The target was a DUF1330 domain-containing protein from Emcibacter.

Target sequence: MYVFPTDKQIEEFTARDPDLPMLMVNLVRFRENAFYPDGSRFTPCSGQTAFEERYAGPASQIAEAMGARLVIGEAVRQIFVGPEDEKWHRFYLLYYPETRIFLDLLVMPEFLDLSVHRTAGSLDARMIICDGPDVPNGLIKDFRP

Starting antibody Fv, with heavy (HC) and light (LC) chains each numbered sequentially: VH: EVQLQESGPSLVKPSQTLSLTCSVTGDSVTSISRSWIRKFPGNKLEYMGYIGSDGSTYYHPSLKSRISITRDTSKNQYYLQLNSVTTEDTATYYCASSGFSVWGAGTTVTVSS VL: DIVLTQSPATLSVTPGDSVSLSCRASQSIRGMLHWYQQKSHESPRLLIKYASTLESGIPSRFSGSGSGTDFTLSINSVETEDFGMYFCQQSRSWPLTFGGGTKLEIK

The predicted pose of the binder on its target:
């Protein structure tokens, strides 16, 4: 179960040119019940409520004001290829016009204060960094079943 | 409802340390970042620094050599220390929560001989 | 440090007038600009966050606009309770900084 980057992953990330655009692939598996530290003022809720309502909603407002945007977010239906016990609830694709936007969010007190909700709601996560945009719009845009 | 209240001396002599307390009610002091802001005569505001929920501290670069922000979770309080004050540190000092939606009432501190 | 320059320093108006207050940043802060009101003997009060989002409980006669370096707070039909100081604040980059303020006063 992985919710936070390791020191090695952070170190590798800090070598990235902060002016490069960045595409972030997110997978999250919610806890059934959110797990908050003792003495917190937050009322009990599901992991999904903690992650999506208490964290992702307010966090997206901040990120959008910084110039980032949600490209797409979907519920995960099936892991077609992978370990049979692998489970994800949500997929999010986020675009940062500059990597420095993400770096600046990581030290912003208002954004950091939301992290307690992400931690409380997440059983498992992946955050996968891609350089973007690298695919012509026509190749992706016109998928219609 | 969340309330913040500053307390401490109203008069401090030059070269001394200014020490202020913010008492938090209606919330845990560790639930979000806790800030200190000051307003100088002439209505200029300065964001002094904050202590994060994890205890990490971030200070305005111009104050970094003289400022300390700490907390005591058992008392549900956080603190400002500003060393080696001068008359230019005369201001109204506010504690505030992150996002600045909740502010204390403010406490005026005069630095004078 | 990002410098925020507010203009005018003082704005004298009659109740019922509509006004605009300016805040200009020394470099792009994208949408990370917030507006506060401070009346005499009171703590600052958040009005607008992220350039244009009205804080809960703030009258709809207040609005904000702008992105990048140029931002505007607008008050449609000023009321007597609106007189006081107005500050902008950026949260794009550390350290967080405030503008010098605009005093809105009765003519």
């Amino acid at each position: 179960m992985y919710v936070f980057p390791t020191d090695k992953q952070i170190e590798e990330f800090t070598a990235r040119d902060p002016d490069l655009p960045m595409l972030m692939v997110n997978l999250v598996r919610f806890r059934e019940n959110a797990f908050y530290p003792d003495g917190s003022r937050f009322t009990p809720c599901s992991g999904q409520t903690a992650f999506e309502e208490r964290y992702a909603g307010p966090a997206s407002q901040i990120a959008e004001a910084m110039g980032a945007r949600l490209v797409i977010g979907e519920a995960v239906r099936q892991i077609f290829v992978g370990p049979e016990d692998e489970k994800w609830h949500r997929f999010y694709l986020l675009y940062y016009p500059e990597t420095r936007i993400f770096l600046d969010l990581l030290v912003m007190p208002e954004f950091l204060d939301l992290s307690v909700h992400r931690t409380a709601g997440s059983l498992d996560a992946r955050m996968i960094i891609c350089d973007g945009p690298d695919v012509p719009n026509g190749l992706i845009k016109d998928f219609r079943p | 409802e969340v309330q913040l209240q500053e307390s401490g001396p109203s008069l401090v002599k030059p070269s001394q340390t200014l020490s202020l307390t913010c008492s938090v009610t209606g919330d845990s002091v560790t639930s979000i970042s806790r800030s200190w802001i000051r307003k100088f005569p002439g209505n200029k505001l300065e964001y002094m620094g904050y202590i994060g929920s994890d205890g990490s501290t971030y200070y305005h670069p111009s104050l970094k050599s003289r400022i300390s922000i700490t907390r005591d979770t058992s008392k549900n309080q956080y603190y400002l220390q500003l060393n080696s004050v001068t008359t230019e540190d005369t201001a109204t000092y506010y504690c505030a929560s992150s996002g600045f939606s909740v502010w204390g009432a403010g406490t005026t501190v005069t630095v004078s001989s | 440090d990002i410098v925020l320059t507010q203009s005018p320093a003082t704005l004298s108006v009659t109740p019922g007038d509509s006004v605009s207050l300016s805040c200009r940043a020394s470099q792009s802060i994208r949408g990370m600009l917030h507006w506060y009101q401070q009346k005499s003997h009171e703590s600052p009060r958040l009005l607008i966050k992220y350039a244009s989002t009205l804080e809960s409980g703030i009258p709809s006669r207040f609005s904000g606009s702008g992105s990048g370096t140029d931002f505007t707070l607008s008050i449609n039909s000023v009321e007597t309770e609106d007189f006081g100081m107005y500050f902008c604040q950026q949260s794009r980059s550390w350290p967080l900084t405030f503008g010098g303020g605009t005093k809105l006063e009765i003519k």

Every structure and outcome described here was computed, and none was measured experimentally.

The modeled complex suggested that G to K at LC position 31 tightened binding relative to the starting design. In CDR-L1, the glycine had made a backbone-to-backbone hydrogen bond with target A65. Lysine kept that bond and also packed against A65, which plausibly outweighed the loss of a hydrogen bond from LC T53 to target Q61. This variant became the reference, the design on which further substitutions were made and judged.

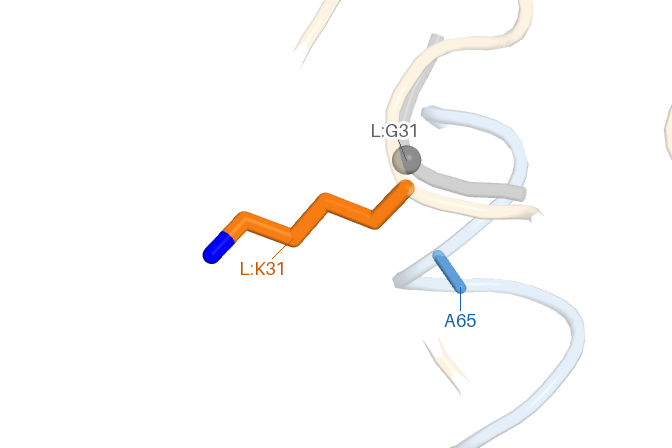
G to K at LC position 31 beside target A65, with the old side chain gray, the new one orange and target residues blue. Each close-up shows one of several predicted models, with close polar atoms joined by dashes; the description keeps to bonds found in a majority of the models.

Combining Y to F at LC position 50 with R to S at LC position 92 gave a large loss of predicted affinity. LC Y50, in CDR-L2, had rested against target Q61, I62 and A65 and hydrogen-bonded to E110. LC R92, in CDR-L3, had contacted target M66 and formed a salt bridge with D104. The variant could not be placed reliably on the target. Removing either the hydroxyl or the charge might have been responsible, and neither substitution was kept.

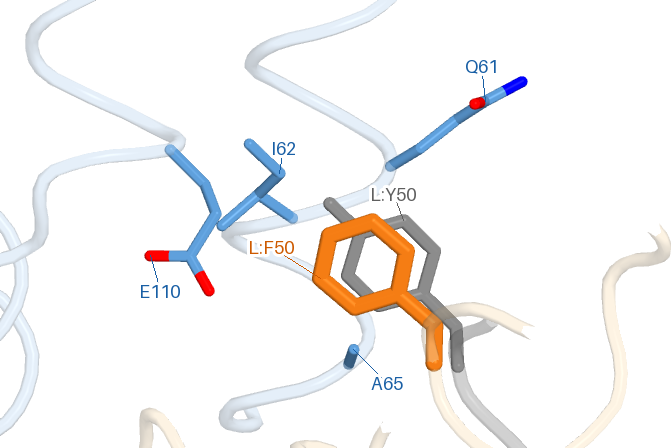
Y to F at LC position 50, with target Q61, I62, A65 and E110.

With R to Y at LC position 30 and K to G at LC position 31, predicted target engagement fell below that of the reference. The CDR-L1 tyrosine gave up arginine's hydrogen bond to the target M66 backbone, but still packed against M66 and G67, reached I101 and hydrogen-bonded to E98. Glycine lost the packing on target A65, and LC Y50 lost its bond to target E110. Undoing the earlier lysine substitution was a plausible cause, and the pair was dropped.

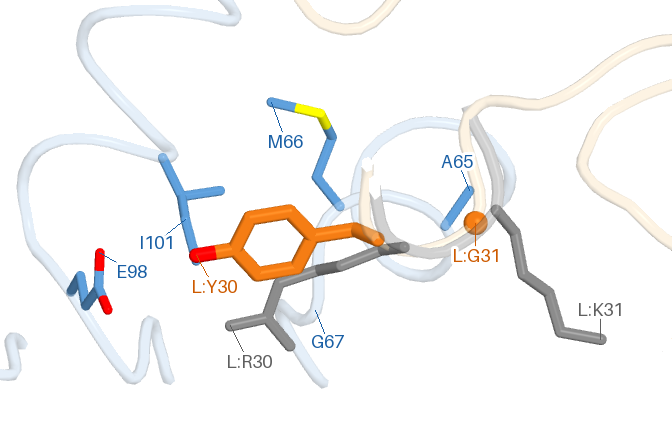
R to Y at LC position 30 and K to G at LC position 31, with target A65, M66, G67, E98 and I101.

Y to S at HC position 50, together with H to R at LC position 34, likely made the binder neither tighter nor looser. Serine in CDR-H2 lost tyrosine's hydrogen bond to the target V107 backbone and its packing on P109, while HC D27 lost its salt bridge and packing with target R41. In possible compensation, LC R34 formed a salt bridge with target E110, and HC Y58 met target P109. The reference stood.

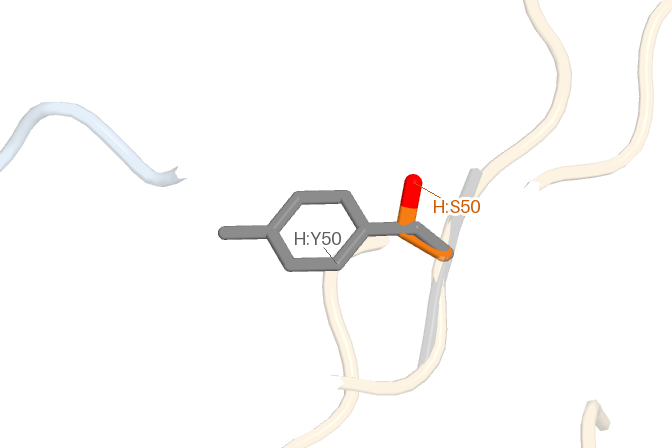
Y to S at HC position 50, with the old binder overlaid on the new pose.

E in place of M at LC position 32 was predicted to strongly disfavor complex formation. This CDR-L1 methionine had nestled against target A65, M66 and M108, and the variant had no dependable binding pose. Glutamate was probably a poor match because burying a charge against a nonpolar patch is costly. Methionine was retained.

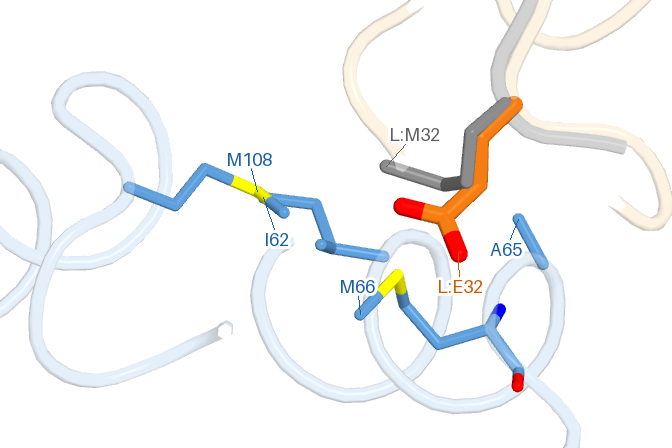
M to E at LC position 32, overlaid on the earlier pose, with target I62, A65, M66 and M108.

Modeling suggested that S to K at HC position 33 with G to P at HC position 99 left binding about the same. The CDR-H1 serine had touched target P109 and hydrogen-bonded to D113 through backbone and side chain. Lysine only grazed target E110 and D113, and the CDR-H3 proline made no lasting contact. The pose shifted, costing HC contacts with target R41 and D113 but adding LC contacts with target I62, D104 and E110. These changes may have balanced out, and the reference was unchanged.

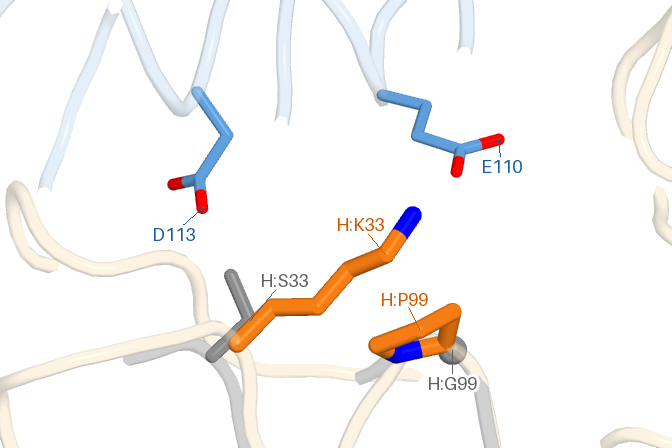
S to K at HC position 33 and G to P at HC position 99, with target E110 and D113 and the old binder overlaid on the new pose.

The variant carrying Y to W at HC position 58 and Y to D at LC position 50 showed a large predicted affinity loss and was set aside. No trustworthy pose emerged. HC Y58, in CDR-H2, had lacked steady contact in the reference, so suspicion fell on LC position 50, where aspartate removed an aromatic ring and would have put a negative charge near target E110.

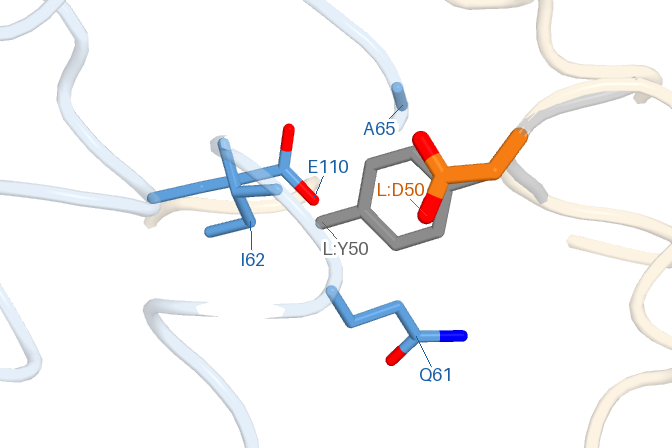
Y to D at LC position 50, overlaid on the earlier pose, with target Q61, I62, A65 and E110.

The computed effect of G to T at HC position 26 and Y to L at LC position 50 was sharply reduced engagement, again without a reliable pose. The CDR-H1 glycine had only brushed target R41. Leucine's hydrophobicity may have been no substitute for tyrosine's ring and hydroxyl, although the paired substitution left that unproven. Neither was adopted.

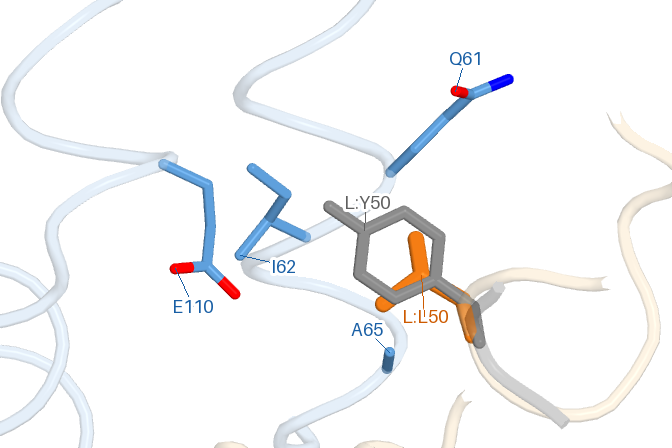
Y to L at LC position 50, with target Q61, I62, A65 and E110.

I to Q at HC position 32 plus Y to F at HC position 50 likely left the binder about as tight as the reference. Glutamine in CDR-H1 packed against target D113 as isoleucine had. Phenylalanine lost the hydrogen bond to target V107 but contacted P109 and L112, suggesting that this hydroxyl was dispensable. The pair was not carried forward.

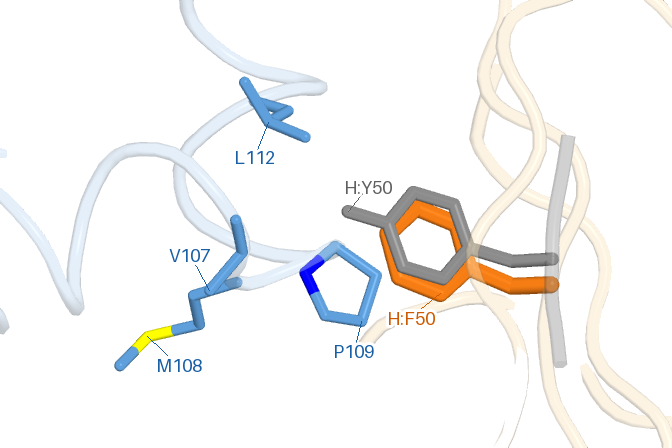
Y to F at HC position 50, with target V107, M108, P109 and L112.

R to Y at LC position 30 with W to L at LC position 94 was predicted to strongly favor complex formation. Tyrosine again traded the bond to the target M66 backbone for packing on I101 and a hydrogen bond to E98, this time with LC K31 present. In CDR-L3, leucine reached target V107, whereas tryptophan had made no stable contact. LC Y50 lost its packing on target I62. A better nonpolar fit could explain the gain, though neither substitution was tested alone. This variant became the reference.

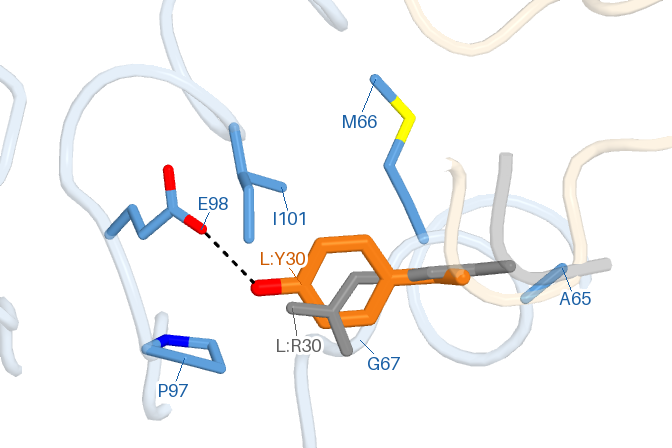
R to Y at LC position 30, with target M66, G67, E98 and I101 among the residues shown.

The modeled complex indicated that S to R at HC position 33 and Y to T at HC position 50 greatly loosened binding. Arginine lay against target P109 and D113 without serine's hydrogen bonds, and threonine lost tyrosine's contacts with target V107, P109 and L112. The pose shifted, adding some contacts but breaking others, including a salt bridge from LC K49 to target E110. Both positions had tolerated other substitutions, so weakening them together may have been the problem. The reference stayed.

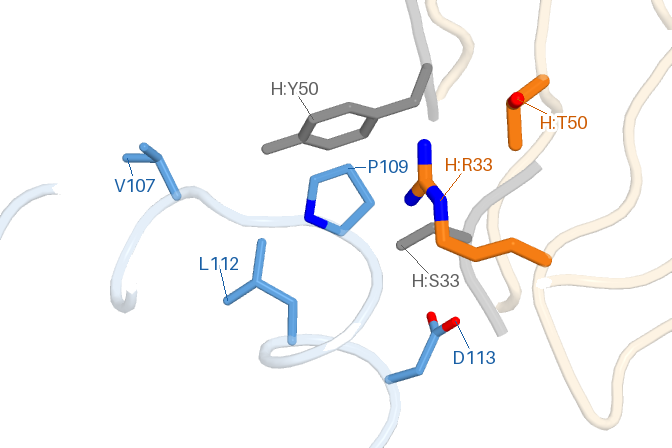
S to R at HC position 33 and Y to T at HC position 50, with target V107, P109, L112 and D113.

I to W at LC position 29 led to a loss of predicted affinity and was not kept. Both residues scarcely reached target A65, but LC Y30 lost its hydrogen bond to target E98, and HC Y50 lost contact with target L112. The bulky ring may have acted indirectly by disturbing CDR-L1.

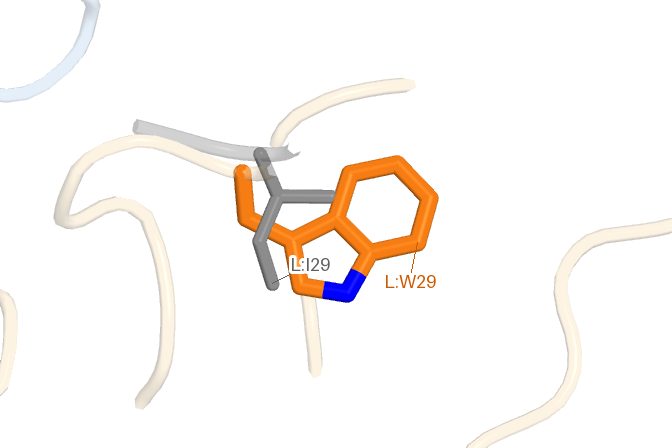
I to W at LC position 29.

With Y to L at HC position 50 and F to L at HC position 100, predicted engagement improved, making this variant the reference. HC L50 kept contact with target P109 but not V107 or L112, and neither residue at HC position 100, in CDR-H3, steadily touched the target. Elsewhere, HC S31 met target F42, LC Y50 regained target I62, and LC L94 moved from target V107 to P109, while HC S33 and LC Y30 each lost some packing. This mixed exchange did not clearly explain the gain.

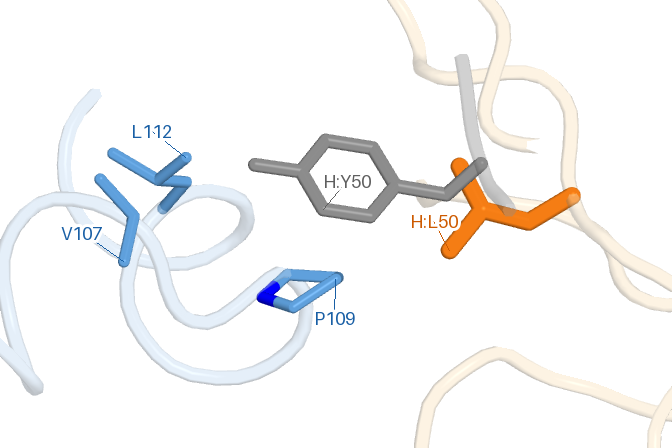
Y to L at HC position 50, with target V107, P109 and L112.

Y to W at LC position 30 and K to Y at LC position 31 likely made a much looser binder. The old residues had engaged target A65, M66, E98 and I101, and the variant yielded no credible pose. Adjacent large aromatics may have crowded this surface. Both substitutions were discarded.

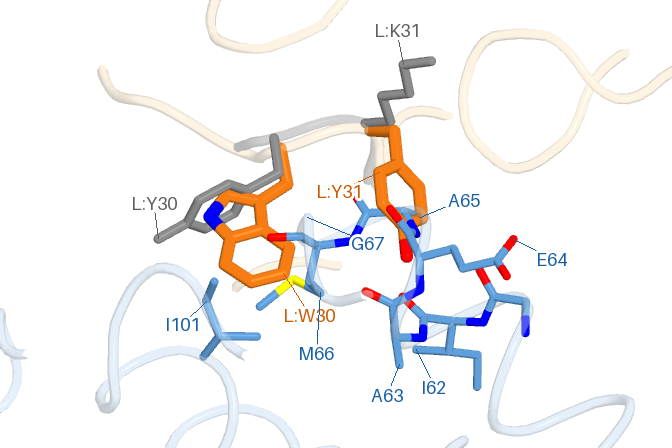
Y to W at LC position 30 and K to Y at LC position 31, overlaid on the earlier pose, with target Q61 through G67 and I101.

R to M at LC position 92 was predicted to heavily disfavor complex formation. Methionine still packed against target M66 and removed a like charge from beside R100, but lost the salt bridge to D104. That bridge therefore appeared important, and its removal might also have explained the earlier variant with serine here. Arginine was retained.

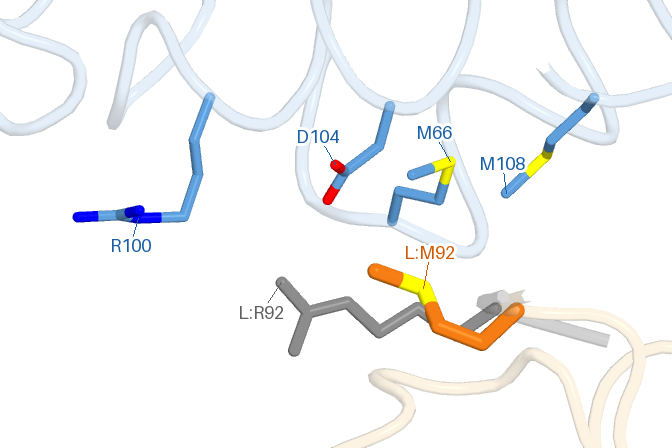
R to M at LC position 92, with target M66, R100, D104 and M108.

The best design overall carried G to K at LC position 31, R to Y at LC position 30, W to L at LC position 94, Y to L at HC position 50 and F to L at HC position 100. It was predicted to bind far better than the start, with a confidently modeled interface.

Final design: VH: EVQLQESGPSLVKPSQTLSLTCSVTGDSVTSISRSWIRKFPGNKLEYMGLIGSDGSTYYHPSLKSRISITRDTSKNQYYLQLNSVTTEDTATYYCASSGLSVWGAGTTVTVSS VL: DIVLTQSPATLSVTPGDSVSLSCRASQSIYKMLHWYQQKSHESPRLLIKYASTLESGIPSRFSGSGSGTDFTLSINSVETEDFGMYFCQQSRSLPLTFGGGTKLEIK

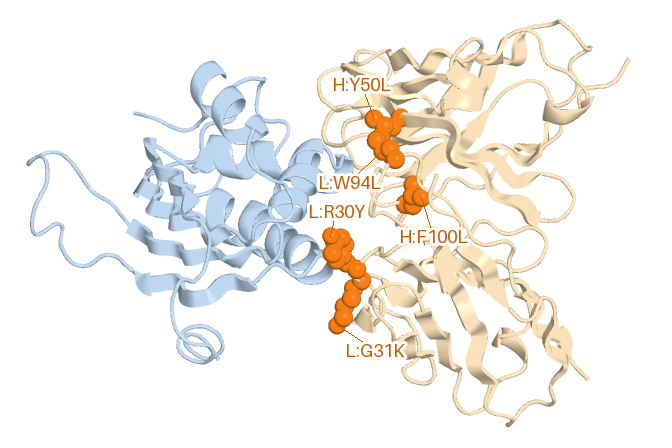
The whole final complex, with the target pale blue, the binder pale orange and side chains that differ from the start as orange spheres.

The predictions favored an LC that covered the nonpolar patch around target A65 and M66 and made polar contacts with nearby acidic residues. That meant methionine at LC position 32, arginine at LC position 92 for target D104, and probably tyrosine at LC position 50 for packing and the bond to target E110, although it was never replaced alone. Lysine was preferred to glycine at LC position 31, and LC Y30 and L94 were favored as a pair.

The HC appeared more tolerant. HC S33 and S98 hydrogen-bonded to target D113, while HC position 50 could cover target P109 with a nonpolar side chain and no hydroxyl, faring best as leucine alongside HC L100. The predictions argued against an acidic residue at LC position 32, loss of the charge at LC position 92, replacement of LC Y50, further aromatic bulk at LC positions 29 to 31, and giving up the HC S33 hydrogen bonds and the packing at HC position 50 together.